Nanobody substitutions at a helical site on PhnG

A leucine on one helix, with two glutamates just before it, marked the site studied on PhnG, a phosphonate C-P lyase system protein from Eubacteriales. A second helix and a short stretch of loop completed the surface.

Target sequence: MERKKYSKILAAASCSQVKELAELVTASHNVKSLRPPQKTLTMIQMKDPIASTRFYLGEALCSECMVEMDGVRGFSVMMGDDFEKVTAAAVIDAAFRGNIPLAKELEVQICKLEVEQKNARAGFNGEVLKSRVNFNTMGGS

Starting nanobody: DVQLQASGGGSVQAGGSLRLSCVASQNIFSRYVAGWYRQVPGSQRERVALIRKRITVYAGSVEGRFTISRDNAKNSIYLQMNNLKPEDSAVYYCRANRYGDYWGQGTQVTVSS

This is the structural model for those sequences.
Amino acid sequence: MERKKYSKILAAASCSQVKELAELVTASHNVKSLRPPQKTLTMIQMKDPIASTRFYLGEALCSECMVEMDGVRGFSVMMGDDFEKVTAAAVIDAAFRGNIPLAKELEVQICKLEVEQKNARAGFNGEVLKSRVNFNTMGGS
Amino acid sequence: DVQLQASGGGSVQAGGSLRLSCVASQNIFSRYVAGWYRQVPGSQRERVALIRKRITVYAGSVEGRFTISRDNAKNSIYLQMNNLKPEDSAVYYCRANRYGDYWGQGTQVTVSS
């Protein structure tokens, strides 16, 4: 699984979900903190589709963490200030980078998270549509 | 010191079922990653199933046939093994690992053709 994909899924998951996955890894692997979780400001850039240049829209508060596991570095950056979540995500990143034996099972669990996130988004959109329809109907009554 | 006691192994015909149990001397399964591993002579132990809180993971070879569960009140984990195959024959070990690393003594499972 590509880093871009699982990083997006983990960022959208709850802290407890990410921590529980990371615990499967840390149970069998020693993890060392290289850069403890810390706040950072990340510049938001946009690419001009015509000129193919980049420009800034602003800054976003992020958290970042770097760990080392069996000589392999793991890194995570996420919007917000959830230090426990970004640390857990860095552990999971190290697990994928190091291709540990558990990596296939982690991928299955992350895919389940993605499905849950997709279903929750579909359910939310459905509730918004129902509320708008009901509001209009109730207003007509 | 934490002790794990595995039981429930035995001989069964292919297609049969067995339920393995592992009892801990202390309440550790709520705080540890618990699981079952198996080993045939001359091979390394292979991971069969893990449980942590609400997450269960399985080896691909046992997915859909085996179920790991935990009963914190009894300080126990279980492995329900259905539709057993001869290649499932092994010594099965329970493990609890996170802050320490504890193994049960193993229980033999033999599946005949």

All structures and effects here were computed, with each variant judged by its modelled interface and none by an assay. Numbering runs sequentially along each chain rather than by an antibody scheme.

Substitutions were made only in the nanobody, and each variant was compared with the baseline, the best design up to that point. The target's leucine was Leu24, and its other contact residues were Glu20, Leu21, Glu23, Ala27 and Ser28 on that helix, Pro101 in the loop, and Leu102, Glu105 and Gln109 on the second helix.

Arg31Lys + Val57Thr changed a CDR1 arginine with no steady contact and a CDR2 valine that lay against the target's Glu105 and Gln109. The variant was predicted to bind worse. Lys31 stayed free, while Thr57 hydrogen-bonded to Glu105 and left Gln109. The new bond may not have repaid the cost of burying a hydroxyl in place of a methyl.

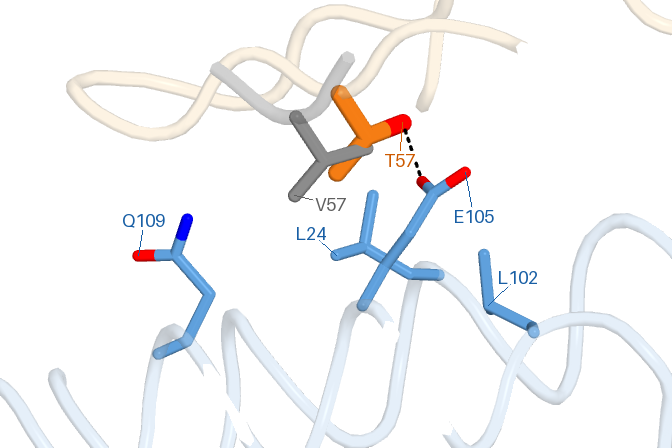
Val57Thr is shown with target Leu24, Leu102, Glu105 and Gln109, with the old side chain gray, the new one orange and the target blue. Dashes in these pictures mark polar contacts in a single prediction; the discussion ignores those that don't recur across predictions.

Arg52Lys + Ile55Asn altered two CDR2 residues: Arg52 formed a salt bridge with target Glu23, and Ile55 nestled against Glu20, Leu21 and Gln109. Predicted binding was far worse, and the model found no reliable placement. A polar amide probably suited the Leu21 surface poorly, though lysine may also have been a weak substitute for arginine.

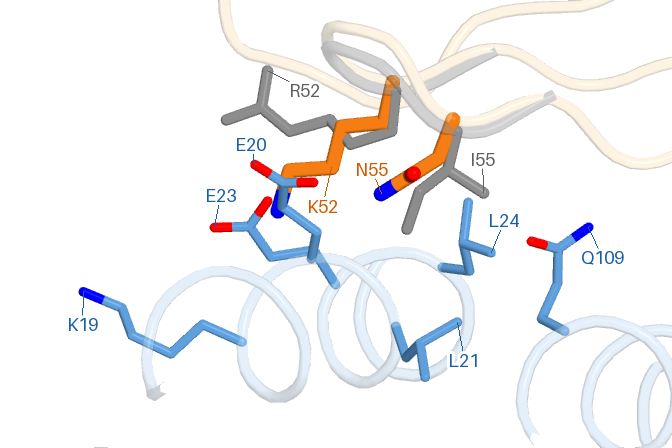
Ile55Asn + Arg52Lys is overlaid on the baseline pose near target Glu20, Leu21 and Glu23.

Arg54Ser + Ile55Lys replaced the same isoleucine and the CDR2 arginine that paired with target Glu20. This too was predicted to bind far worse, with no dependable pose. Despite the nearby acids, lysine probably brought charge into a spot that preferred hydrocarbon, and the lost salt bridge may have added to the cost.

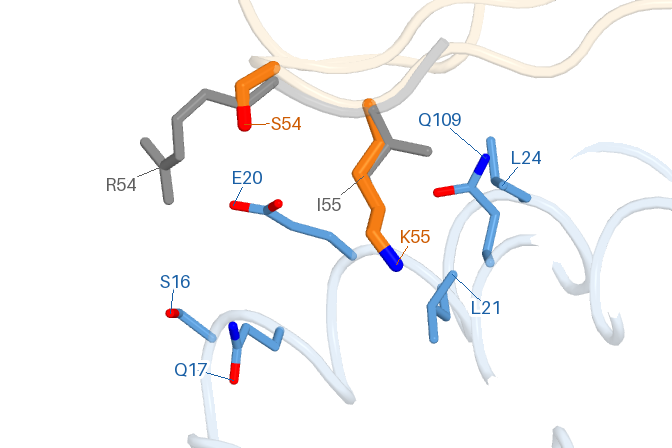
Ile55Lys + Arg54Ser is overlaid on the baseline pose near target Glu20, Leu21 and Leu24.

In Thr56Val + Arg98Gly, the CDR2 threonine had made a backbone hydrogen bond to target Gln109, and the CDR3 arginine a salt bridge to Glu23. The prediction was for worse binding. Val56 only grazed Gln109 and Gly98 had no steady partner, so either lost polar link could have been responsible.

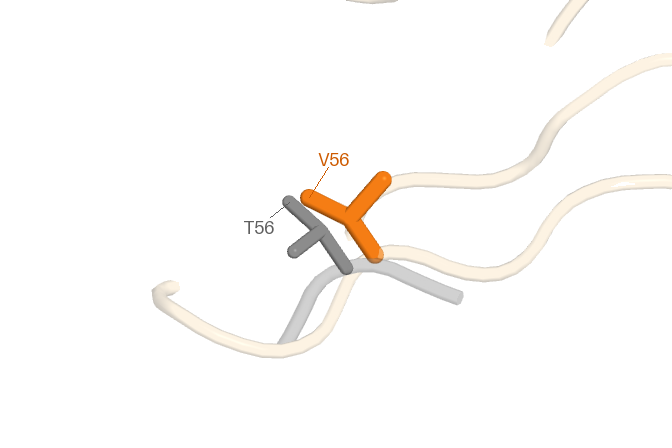
Thr56Val is shown with no target residue close enough to draw.

Ile55Val + Tyr58Ala trimmed the isoleucine and a CDR2 tyrosine that only brushed target Glu105. It was predicted to bind about as well as the baseline and was not kept. Val55 held Glu20 and Gln109 but lost Leu21, and Ala58 stayed marginal. The nanobody's Arg52 now leaned on Leu24, perhaps compensating.

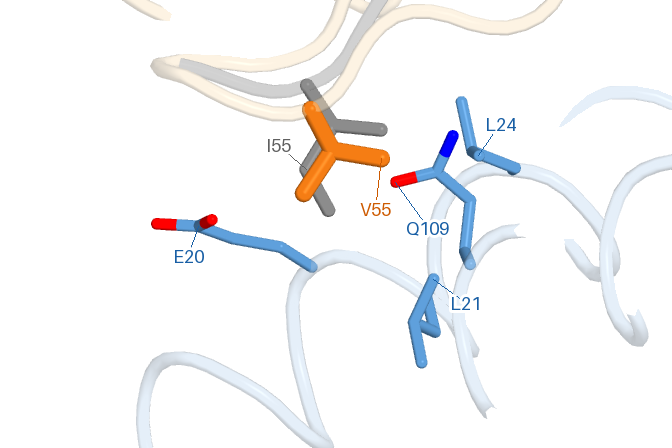
Ile55Val is shown with target Glu20, Leu21, Leu24 and Gln109.

Lys53Gly + Tyr99His changed a CDR2 lysine resting on target Glu20 and a CDR3 tyrosine with no steady contact. Predicted to bind better, it became the baseline. Gly53 hardly touched Glu20 and His99 stayed free, but the nanobody's Arg95 gained a hydrogen bond to the Ala27 backbone. Glycine may have eased the CDR2 turn, although the two substitutions were not separated.

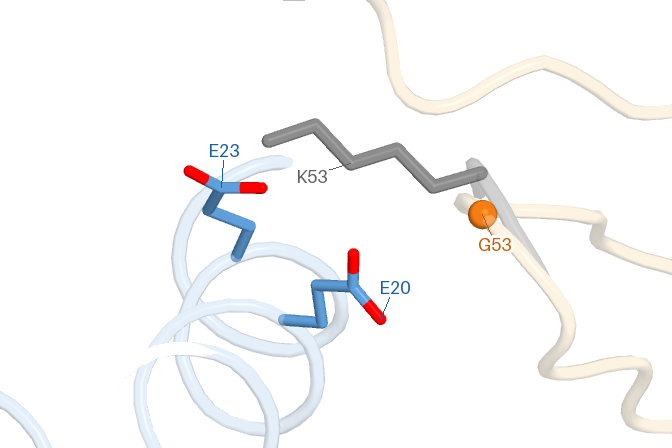
Lys53Gly is shown with target Glu20 and Glu23.

Leu50Arg + Ile55Arg replaced the CDR2 leucine that lay on target Leu24 and the isoleucine against Leu21. Binding was predicted to be far worse, and no convincing complex emerged. Two long, charged side chains were probably too costly to bury against these leucines.

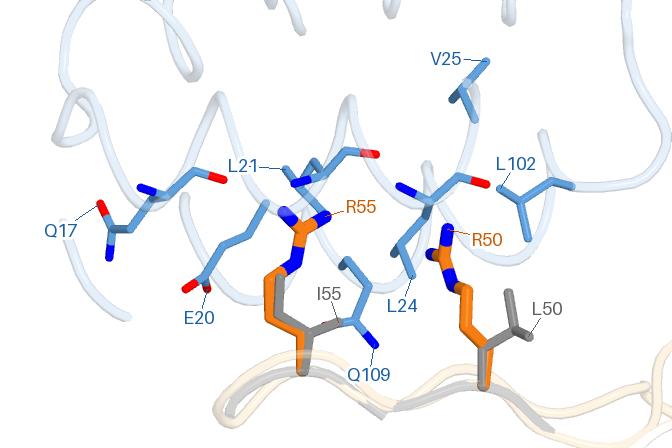
Ile55Arg + Leu50Arg is overlaid on the baseline pose near target Leu21, Leu24 and Leu102.

Val33Tyr + Tyr58Asn changed the CDR1 valine seated against target Glu23, Leu24 and Ala27, along with the tyrosine at the edge of Glu105. The variant was predicted to bind far worse and could not be placed with confidence. A ring probably did not fit where valine had sat close to the helix.

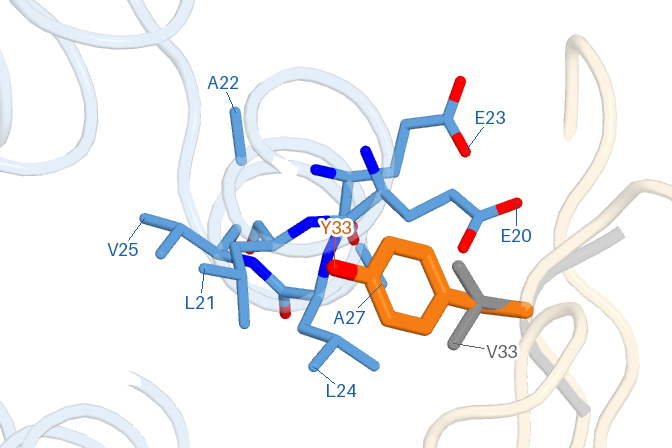
Val33Tyr is overlaid on the baseline pose near target Glu23, Leu24 and Ala27.

Tyr58Asn + Gly100Asn paired the same edge substitution with one at a CDR3 glycine that had no steady contact. This variant was predicted to bind better and was carried forward. Asn58 only skimmed Glu105 and Asn100 had no steady partner, so the contacts did not explain the gain. The tolerance of Asn58 did point to Tyr33 as the previous variant's problem.

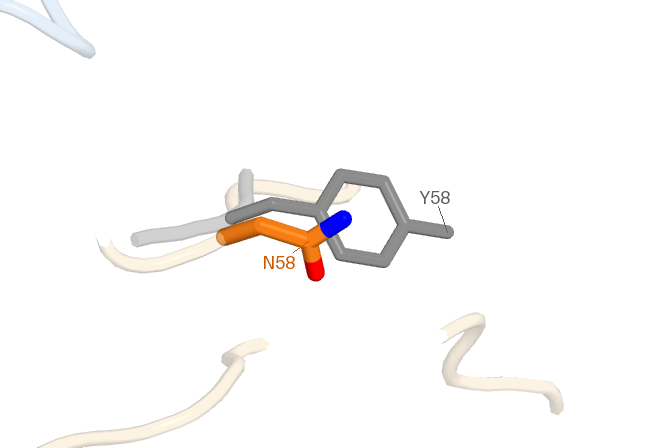
Tyr58Asn is shown with no target residue near enough to appear.

Gly53Ile + Asn58Ile enlarged or made more hydrophobic two residues that scarcely reached target Glu20 and Glu105, respectively. Worse binding was predicted. Ile53 packed against Glu20, the backbone of nanobody residues 53 to 55 hydrogen-bonded to it, and Arg54 formed a salt bridge with it. However, Ile58 made no steady contact, Leu50 left Leu24, Val57 left Gln109, and Arg95 lost Ala27. The loop seemed to have shifted toward Glu20 at the expense of packing elsewhere.

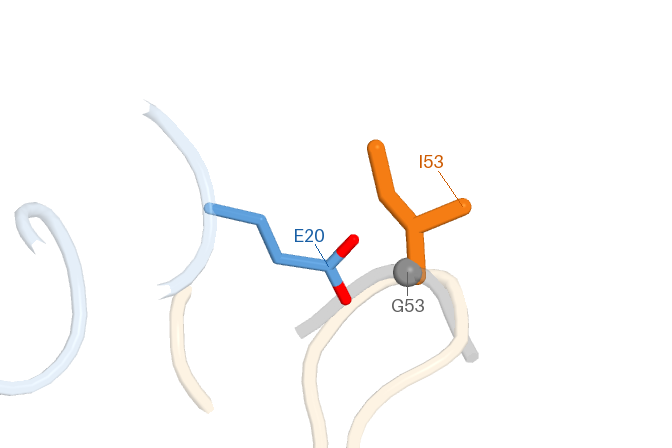
Gly53Ile is shown with target Glu20.

Gly53Leu + Ile55Val again changed the glycine beside target Glu20, this time with the isoleucine spanning Glu20, Leu21 and Gln109. It was also predicted to bind worse. Leu53 met Glu20 and Val55 lost Gln109. Arg52 gained packing on Glu23 and Leu24, and framework Arg47 bonded to the Pro101 backbone, but Val33 left Glu23 and both Arg95 and Asn97 lost their hold on Ala27. A side chain at 53 may again have displaced the nanobody.

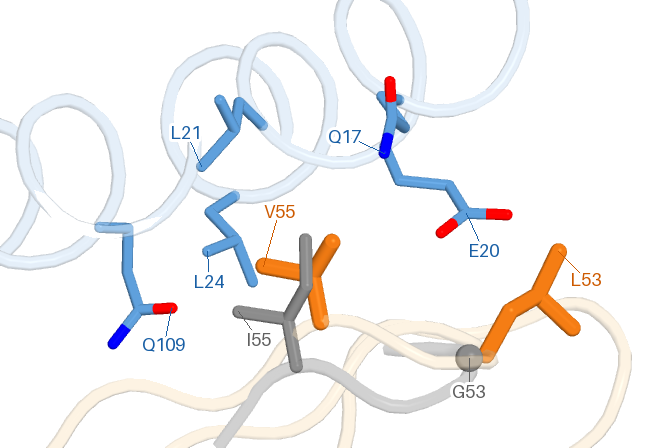
Ile55Val + Gly53Leu is shown with target Glu20, Leu21, Leu24 and Gln109.

Val57Arg + Ala59Gln replaced the valine against target Glu105 and Gln109 and a CDR2 alanine in faint contact with Glu105. The model predicted far worse binding and gave no trustworthy pose. Although arginine could in principle pair with Glu105, the space probably called for something compact and nonpolar.

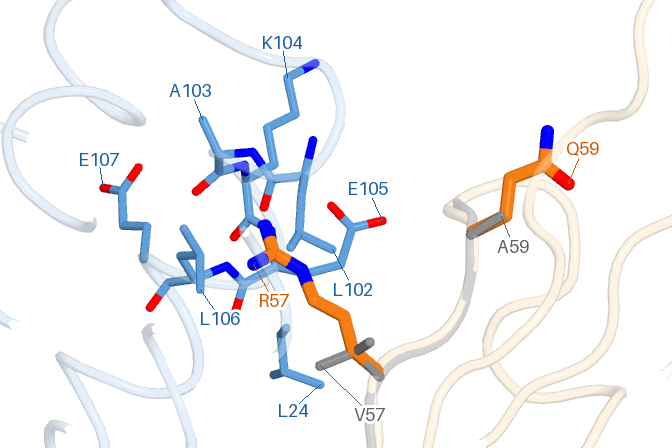
Val57Arg + Ala59Gln is overlaid on the baseline pose near target Leu24, Leu102 and Glu105.

Arg95Phe + Asn97Tyr altered two CDR3 residues at target Ala27, the arginine bonded to its backbone and the asparagine packed against it. Predicted binding became far worse, with the placement left uncertain. Two rings likely crowded this end of the helix, and phenylalanine could not supply the hydrogen bond.

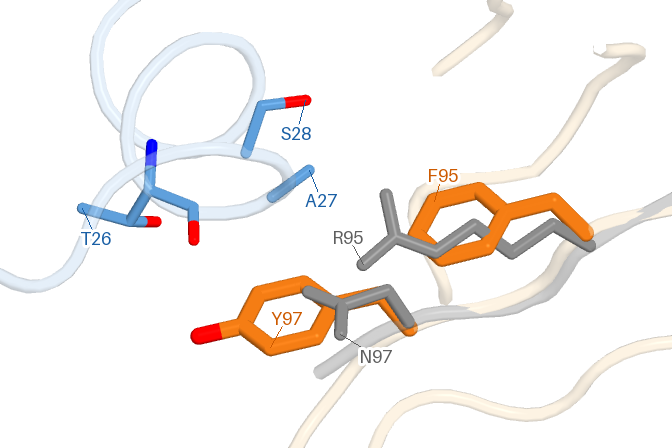
Asn97Tyr + Arg95Phe is overlaid on the baseline pose near target Thr26, Ala27 and Ser28.

Val33Ile + Arg54Leu changed the valine on target Glu23, Leu24 and Ala27 and an arginine that by now hardly reached Glu20. The pair was predicted to bind far worse, again without a reliable pose. Together with Val33Tyr, this suggested little spare room at 33, though removing a positive charge near Glu20 could also have mattered.

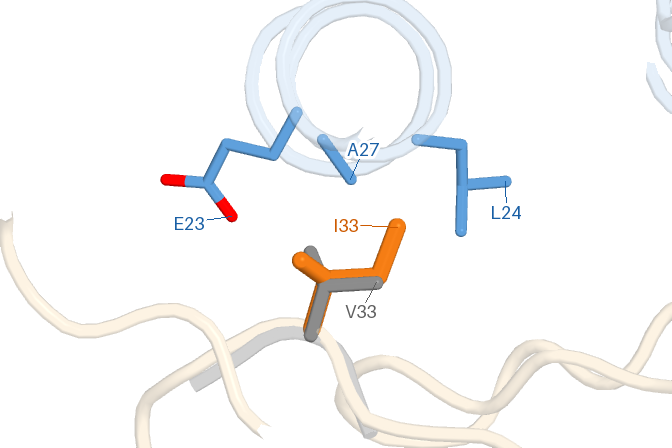
Val33Ile is overlaid on the baseline pose near target Glu23, Leu24 and Ala27.

Gly53Ser + Ile55Val put small residues in place of the glycine near target Glu20 and the isoleucine on Glu20, Leu21 and Gln109. Far worse binding was predicted. Ser53 packed against Glu20 and hydrogen-bonded to it, while Val55 kept only Gln109. Since valine had been tolerated earlier, the loss may have come from serine, or the combination, drawing residue 55 off the first helix.

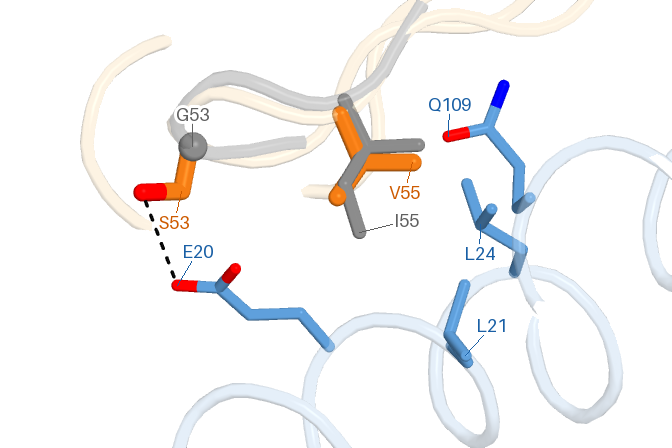
Ile55Val + Gly53Ser is shown with target Glu20, Leu21, Leu24 and Gln109.

Val57Ile + Asn97Gly changed the valine against target Glu105 and Gln109 and the asparagine on Ala27. The variant was predicted to bind better and became the new baseline. Ile57 kept Glu105 and exchanged Gln109 for Leu102, and Ile55 gained Leu24. Gly97 barely reached Ala27 and Arg95 lost its bond there, but Asn100 moved in to pack on Ala27 and bond to its backbone. Fuller hydrophobic packing and extra room for Asn100 could both have helped.

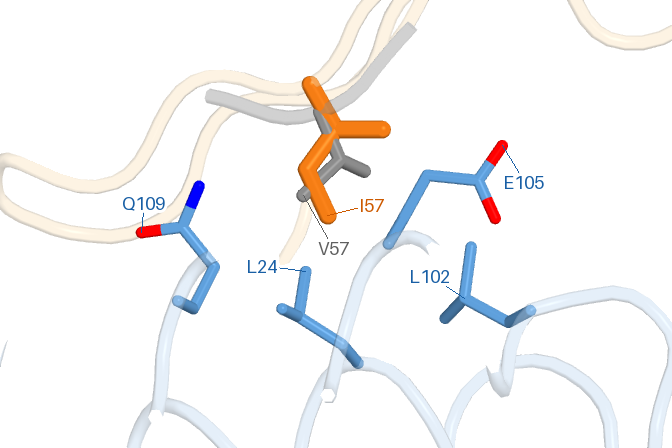
Val57Ile is shown with target Leu24, Leu102, Glu105 and Gln109.

Ile55Asp + Ile57Arg replaced the isoleucines that together covered target Glu20, Leu21, Leu24, Leu102, Glu105 and Gln109. It was predicted to bind far worse, and no credible complex formed. Both charges probably disrupted the packing on the leucines, and aspartate may also have repelled Glu20.

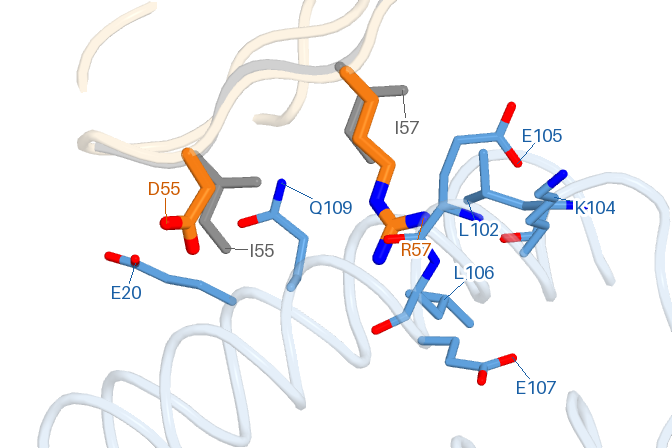
Ile55Asp + Ile57Arg is overlaid on the baseline pose near target Glu20, Leu102, Glu105 and Gln109.

Gly53Pro + Asn100Leu changed the glycine near target Glu20 and the asparagine that hydrogen-bonded to Ser28 and the Ala27 backbone. Predicted binding was far worse, with no settled pose. Leucine lacked the amide for such bonds and proline may have strained the CDR2 turn, so either could have been the cause.

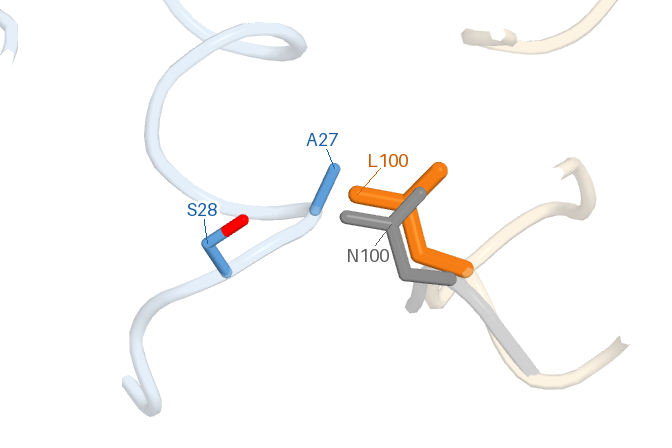
Asn100Leu is overlaid on the baseline pose near target Ala27 and Ser28.

The best design carried Lys53Gly + Val57Ile + Tyr58Asn + Asn97Gly + Tyr99His + Gly100Asn. It had a confidently modelled interface and was predicted to bind far better than the starting nanobody.

Final nanobody: DVQLQASGGGSVQAGGSLRLSCVASQNIFSRYVAGWYRQVPGSQRERVALIRGRITINAGSVEGRFTISRDNAKNSIYLQMNNLKPEDSAVYYCRAGRHNDYWGQGTQVTVSS

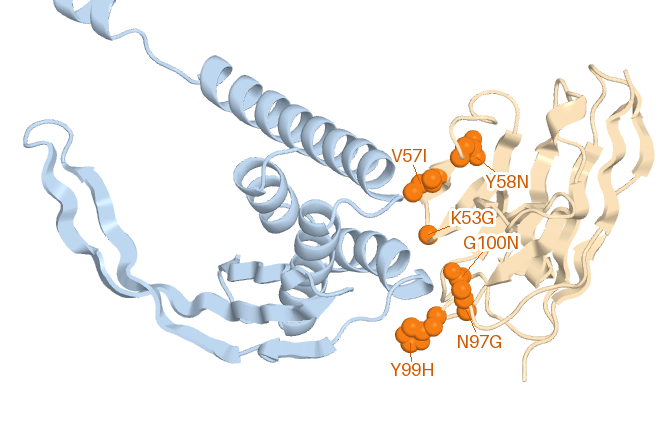
The final complex is shown with the target pale blue, the nanobody pale orange and the side chains that differ from the start as orange spheres.

The predictions favored aliphatic nanobody side chains over the target's leucines: Val33 and Leu50 on Leu24, Ile55 on Leu21 and Leu24, and Ile57 on Leu102. Around them sat polar links, from Arg52 to Glu23, Arg47 to Glu105, the Thr56 backbone to Gln109, and Asn100 to Ala27 and Ser28. Glycine was favored at 53 and 97, while 58 needed no large side chain.

Because substitutions came in pairs, these preferences remained inferences. The predictions argued against charged or polar residues at 50, 55 and 57, anything larger than valine at 33, and rings at 95 and 97. They also argued against building out position 53 toward Glu20, since the added contacts came with losses elsewhere.